A minibinder series against a bacterial carrier domain-containing protein

The starting design was a helical minibinder of 64 residues: SREERFRRRVRNMFDEDPWLRQFHMQFAAEVLGLDSVEEAEELLREALRDEEALRRLFERIRAA

Its target was a bacterial carrier domain-containing protein, or possibly one domain of it: MTRFEVIEVMKRIIADNLDDMNVDNIDPQKSMKDYGANSLDMIEVVSCSMRELNIKVPRAELAEIQDIDGLADKFMEYIDT

Modelled complex:
């Protein structure tokens, strides 16, 4: 999968699970907290993404990453194309 | 509702891949300030079987 495809998957998961967020034009360089996400929202997006991409990223490697760009880069490291 | 979605996630967690279950338990322990993953699992199992426990846990995690 491409990085663009990974980001599109994440945007869809955000839209499907986080109905309080403004998802019309998500800037991947911003934190999900900049769009009003709380800790529960963030873990939902990450866990659903890992399930759909069929990857297992350890929690410790995600602890400092809060933006969509950074998460996508980390997910790409684990995707076996 | 959000509470119903949270209940489904808790239920799905115990029926899912053990690795992803551990991931969620680690998150819960961190957010709630618990001493262990085992304490988080106990709270999540209680929430699975007791609606009021589920609501209290839901609000604690959202507030953190």
């Amino acid at each position: 999968m491409t990085r663009f495809e990974v980001i599109e998957v994440m945007k869809r998961i955000i839209a499907d699970n986080l109905d309080d967020m403004n998802v019309d034009n998500i800037d991947p360089q911003k934190s999900m907290k900049d769009y009003g996400a709380n800790s529960l929202d963030m873990i939902e997006v990450v866990s659903c993404s890992m399930r759909e991409l069929n990857i297992k990223v350890p929690r410790a490697e995600l602890a400092e990453i809060q933006d969509i760009d950074g998460l996508a880069d980390k997910f790409m490291e684990y995707i076996d194309t | 509702s959000r509470e119903e979605r949270f209940r489904r996630r808790v239920r799905n967690m115990f029926d899912e891949d053990p690795w992803l279950r551990q991931f969620h338990m680690q998150f819960a322990a961190e957010v709630l300030g618990l001493d262990s993953v085992e304490e988080a699992e106990e709270l999540l199992r209680e929430a699975l079987r007791d609606e009021e426990a589920l609501r209290r846990l839901f609000e604690r995690i959202r507030a953190a």

Nothing was measured at the bench; all structures and effects on binding were computed.

The binder's second helix laid Trp19, Phe23 and Phe27 along the target, across a surface including Ile43, Val46 and Met50. Binder Phe6, Phe58 and Ile61 gathered around target Leu40. Binder Arg9, Glu16, Asp17 and Glu30 formed salt bridges with target Glu44, Arg51, Lys56 and Arg59, respectively. Each round made one mutation in the parent, the best binder so far.

Round 1. Tryptophan 19 to glutamine replaced a ring lying against target Met50, Lys56, Val57 and Pro58. On this prediction, the mutation would make binding far weaker. No reliable pose emerged, probably because glutamine could not cover that broad patch.

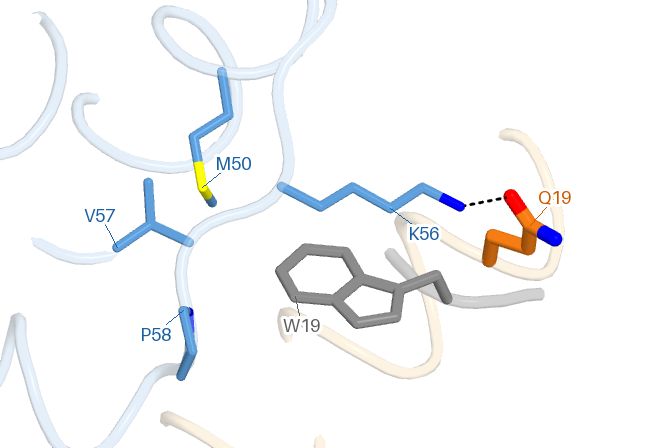
Tryptophan 19 to glutamine, with the old side chain gray, the new one orange, and target Met50, Lys56, Val57 and Pro58 blue. Throughout, dashed lines are the polar contacts of just the one model drawn; the text counts only contacts that most of the models share.

Round 2. Glutamate 16 to tyrosine modified a loop residue paired with target Arg51, and predicted affinity held steady. Tyrosine rested on Arg51 and hydrogen-bonded to target Glu44. New polar contacts from binder Arg5 and Arg9 may have offset the salt bridges lost here and at Asp17.

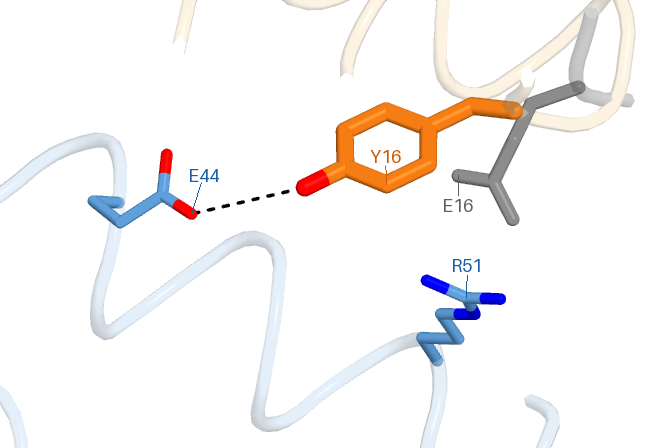
Glutamate 16 to tyrosine, with target Glu44 and Arg51.

Round 3. Phenylalanine 27 to methionine changed a contact with target Ser39 and Ile43. Grafting it onto the parent left the modelled grip about the same. Methionine met target Ile43 and Arg59, apparently an adequate hydrophobic substitute.

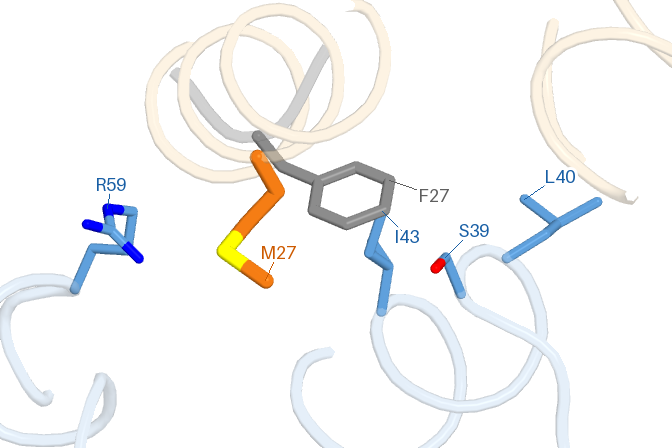
Phenylalanine 27 to methionine, with target Ser39, Leu40, Ile43 and Arg59.

Round 4. Glutamate 16 to aspartate shortened the partner of target Arg51. As predicted, binding would be essentially no different. The salt bridge survived, suggesting that the shorter acid had enough reach.

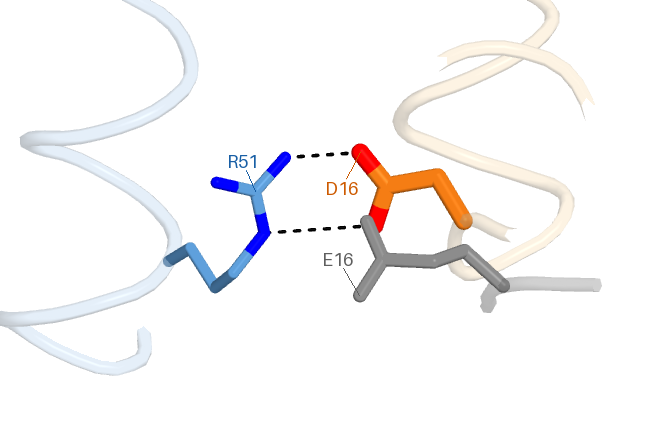
Glutamate 16 to aspartate, with target Arg51.

Round 5. Phenylalanine 23 to valine altered a residue nestled among target Ile43, Val46, Met50, Arg59 and Leu62. Computed affinity fell, and the binder could not be placed with confidence. Short, branched valine may have fitted both the site and its own helix poorly.

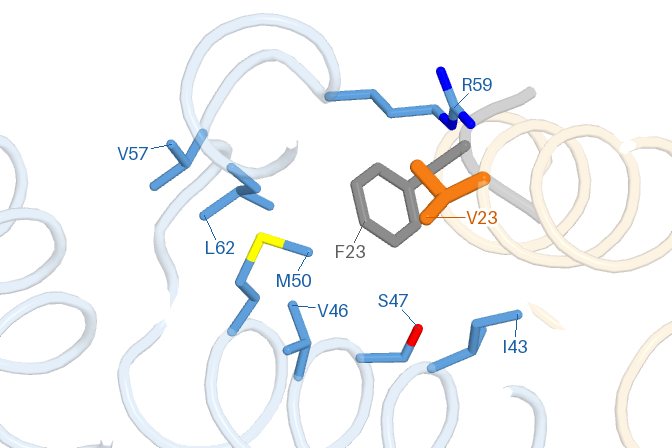
Phenylalanine 23 to valine, with target Ile43, Val46, Met50, Arg59 and Leu62.

Round 6. Tryptophan 19 to glutamate put an acid where the ring had covered target Met50 and Lys56 through Pro58. The predicted grip loosened greatly, leaving no dependable pose. Any attraction to Lys56 seemed unable to replace the ring's packing.

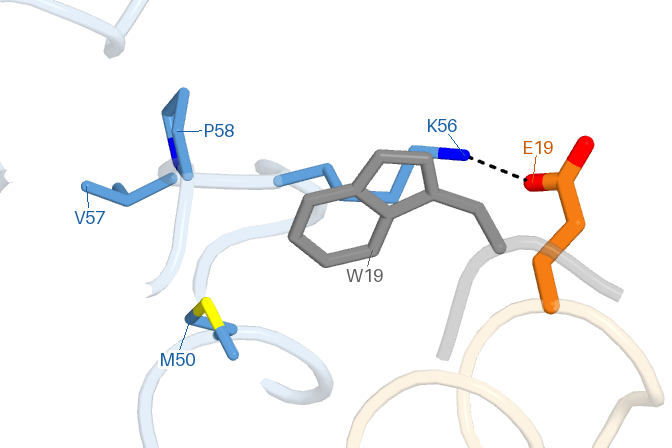
Tryptophan 19 to glutamate, with target Met50, Lys56, Val57 and Pro58.

Round 7. Arginine 5 to methionine replaced a first-helix residue hydrogen-bonded to the backbone of target Asn17. Binding was predicted to be much the same. Methionine only grazed Asn17, so that bond probably contributed little.

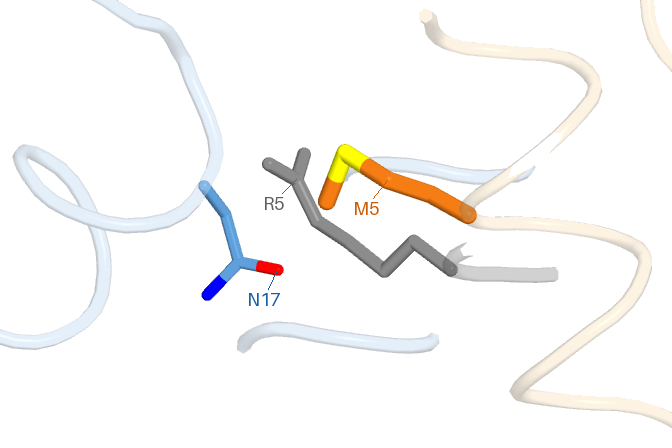
Arginine 5 to methionine, with target Asn17.

Round 8. Phenylalanine 58 to glutamine modified the fourth helix where it met target Leu40. Predicted affinity rose, and this variant became the parent. Glutamine made no lasting target contact. Binder Arg9 gave up target Glu44 for Leu40 and the Asn17 backbone, binder Arg5 paired with target Asp19, and binder Ile61 left Leu40. The benefit may have come indirectly, through a change in seating.

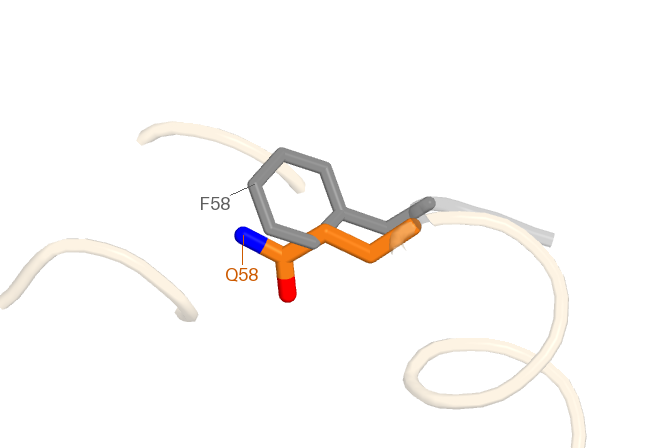
Phenylalanine 58 to glutamine, with the old binder superimposed on the new pose and no target residue near enough to draw.

Round 9. Tryptophan 19 to glutamine was repeated in the new parent, where the ring touched target Met50, Lys56 and Val57. The modelled grip loosened sharply, again without a trustworthy pose. The need for the ring had apparently persisted.

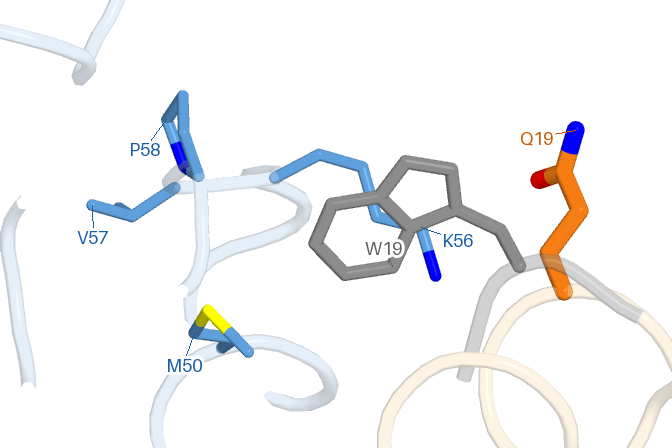
Tryptophan 19 to glutamine, with target Met50, Lys56, Val57 and Pro58.

Round 10. Phenylalanine 23 to asparagine exchanged the ring contacting target Ile43, Val46, Met50, Arg59 and Leu62 for a small amide. On this prediction, binding would hardly differ. Asparagine hydrogen-bonded to the Arg59 backbone, perhaps compensating for lost packing as valine's side chain could not, although the two were tried in different parents.

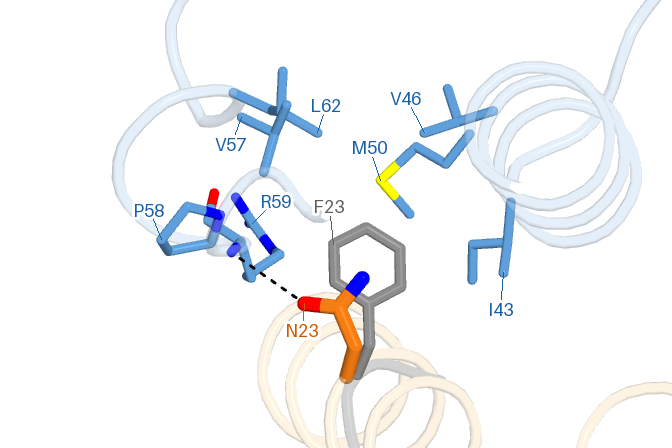
Phenylalanine 23 to asparagine, with target Ile43, Val46, Met50, Arg59 and Leu62.

Round 11. Glutamate 30 to tryptophan changed the salt-bridge partner of target Arg59, and expected affinity fell. The ring leaned on Arg59 without balancing its charge, a likely cost. Binder Asn12, Asp15 and Asp17 also lost polar contacts, though Glu16 and Ile61 regained contact with the target.

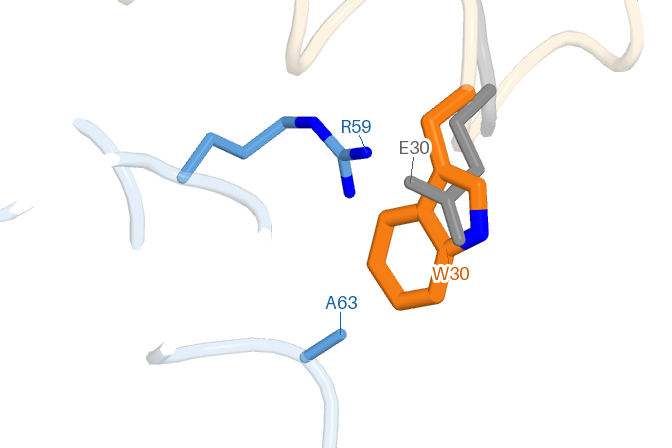
Glutamate 30 to tryptophan, with target Arg59 and Ala63.

Round 12. Phenylalanine 27 to tryptophan enlarged a ring that now touched target Ser39, Ile43 and Arg59. Grafting it onto the parent greatly improved the predicted grip, and it was carried forward. Tryptophan left Ser39, kept the other two and reached target Met42 and Val46, while binder Phe23, Glu30 and Ile61 added packing. The larger ring probably filled this hydrophobic site better than phenylalanine or methionine.

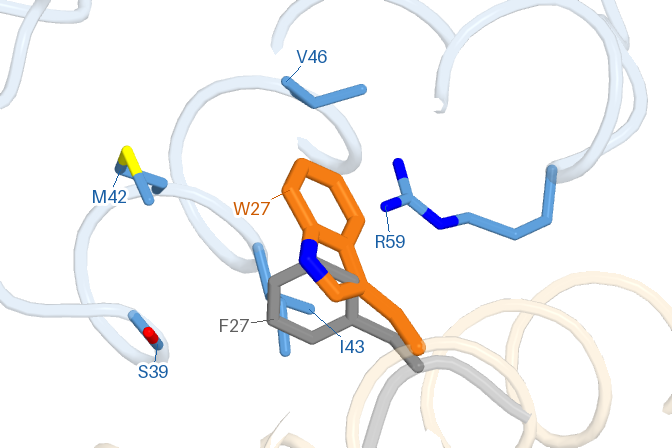
Phenylalanine 27 to tryptophan, with target Ser39, Met42, Ile43, Val46 and Arg59.

Round 13. Arginine 62 to glutamate reversed a fourth-helix charge that had no regular target partner. Computed binding was about the same. Glutamate merely brushed target Asn38, consistent with a peripheral position.

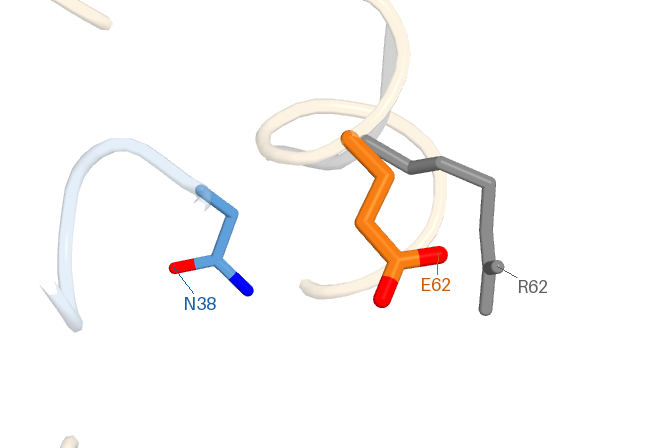
Arginine 62 to glutamate, with target Asn38.

Round 14. Histidine 24 to lysine modified a second-helix residue that lay against target Ile43 and Ser47 and hydrogen-bonded to the serine. Predicted affinity rose, giving a new parent. Lysine kept the packing but lost the bond and sat near the like charge of target Arg51, while binder Asp17 lost its salt bridge. Binder Leu20 settled against target Ser47 and Arg51, which may have helped, but the contacts did not fully explain the gain.

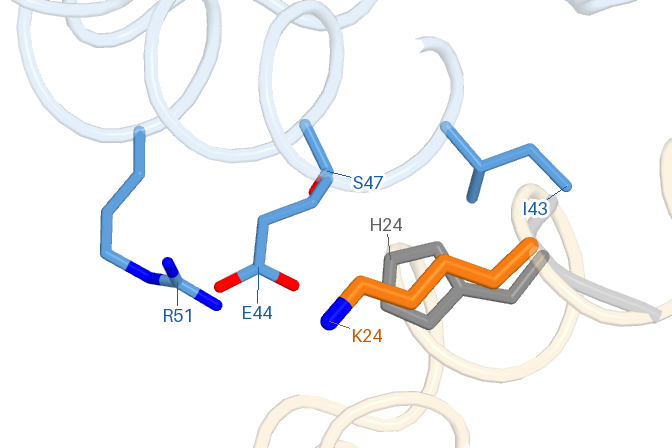
Histidine 24 to lysine, with target Ile43, Glu44, Ser47 and Arg51.

Round 15. Valine 31 to alanine trimmed a second-helix residue resting on target Ser39. The modelled grip was essentially unchanged. Alanine scarcely reached the serine, suggesting that this contact mattered little.

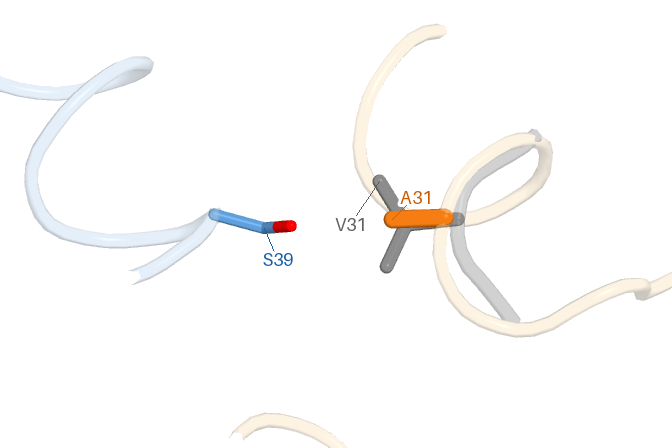
Valine 31 to alanine, with target Ser39.

Round 16. Arginine 9 to asparagine shortened a side chain that bonded to the target's Asn17 backbone, lay on Leu40 and Glu44, and paired with Asp41. On this prediction, binding would be about as strong. Asparagine retained Leu40 and hydrogen-bonded to Asp41, which apparently sufficed.

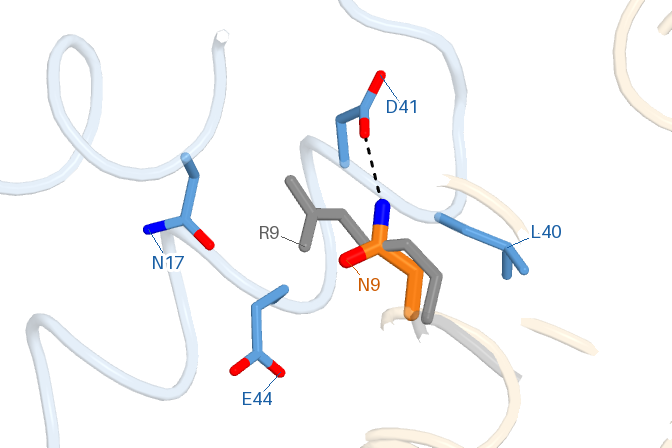
Arginine 9 to asparagine, with target Asn17, Leu40, Asp41 and Glu44.

Round 17. Lysine 24 to tryptophan altered the residue beside target Ile43, Ser47 and Arg51, and computed affinity fell steeply. Tryptophan lay on target Leu40 and Ile43 and hydrogen-bonded to Glu44. Binder Arg9 lost its packing on Leu40 and binder Asn12 its hold on Glu44, so the bulky ring may have crowded out the first helix.

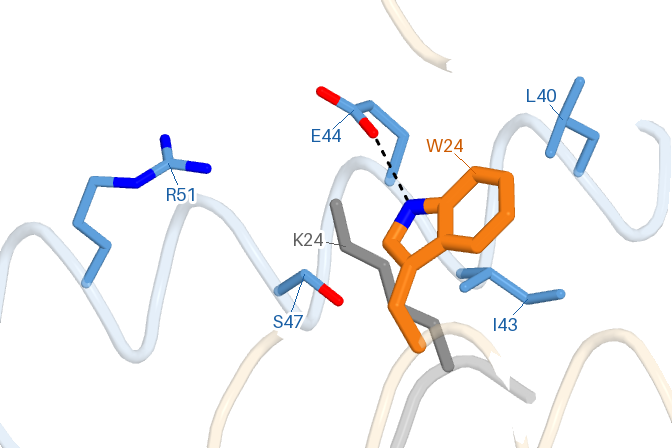
Lysine 24 to tryptophan, with target Leu40, Ile43, Glu44, Ser47 and Arg51.

Round 18. Arginine 5 to histidine replaced a residue now salt-bridged to target Asp19 and Asp41. Grafting it onto the parent left the predicted grip much as it was. Histidine only skimmed target Asn17 and Asp41, while binder Arg9 gained a hydrogen bond to Asn17. As with methionine, the arginine seemed dispensable.

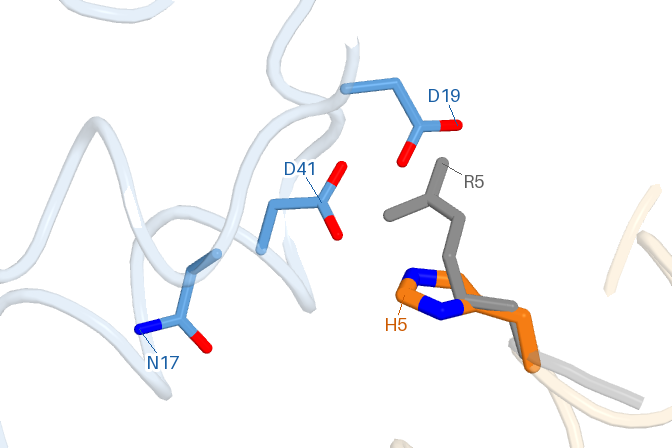
Arginine 5 to histidine, with target Asn17, Asp19 and Asp41.

The best design was that of round 14, which carried Lys24, Trp27 and Gln58 and was predicted to bind far better than the start, with a confidently modelled interface: SREERFRRRVRNMFDEDPWLRQFKMQWAAEVLGLDSVEEAEELLREALRDEEALRRLQERIRAA

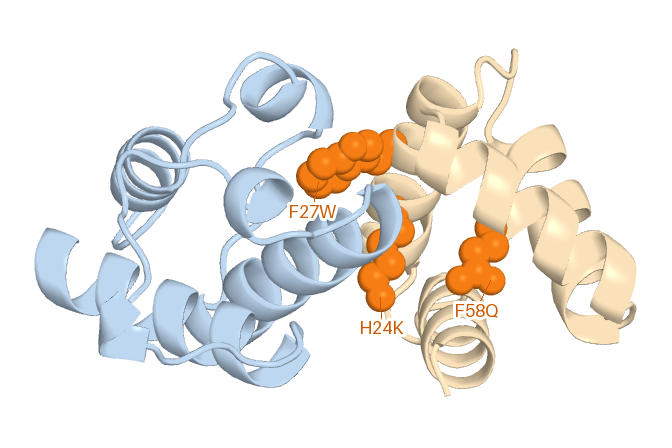
The final complex, with the target pale blue, the binder pale orange and side chains differing from the start as orange spheres.

The predictions favored an interface carried by the binder's second helix, with tryptophan at 19 over target Met50 and Lys56 through Pro58, and tryptophan at 27 against target Met42, Ile43, Val46 and Arg59. Binder position 23 accepted phenylalanine or a hydrogen-bonding asparagine. Lysine did best of the residues tried at 24, glutamate at 30 suited target Arg59, and glutamine outranked phenylalanine at 58. Binder positions 5, 9, 16, 31 and 62 tolerated the mutations tried. The predictions disfavored glutamine or glutamate at 19, valine at 23, and tryptophan at 24 or 30, so added bulk appeared useful only where it reached hydrophobic surface without displacing polar partners.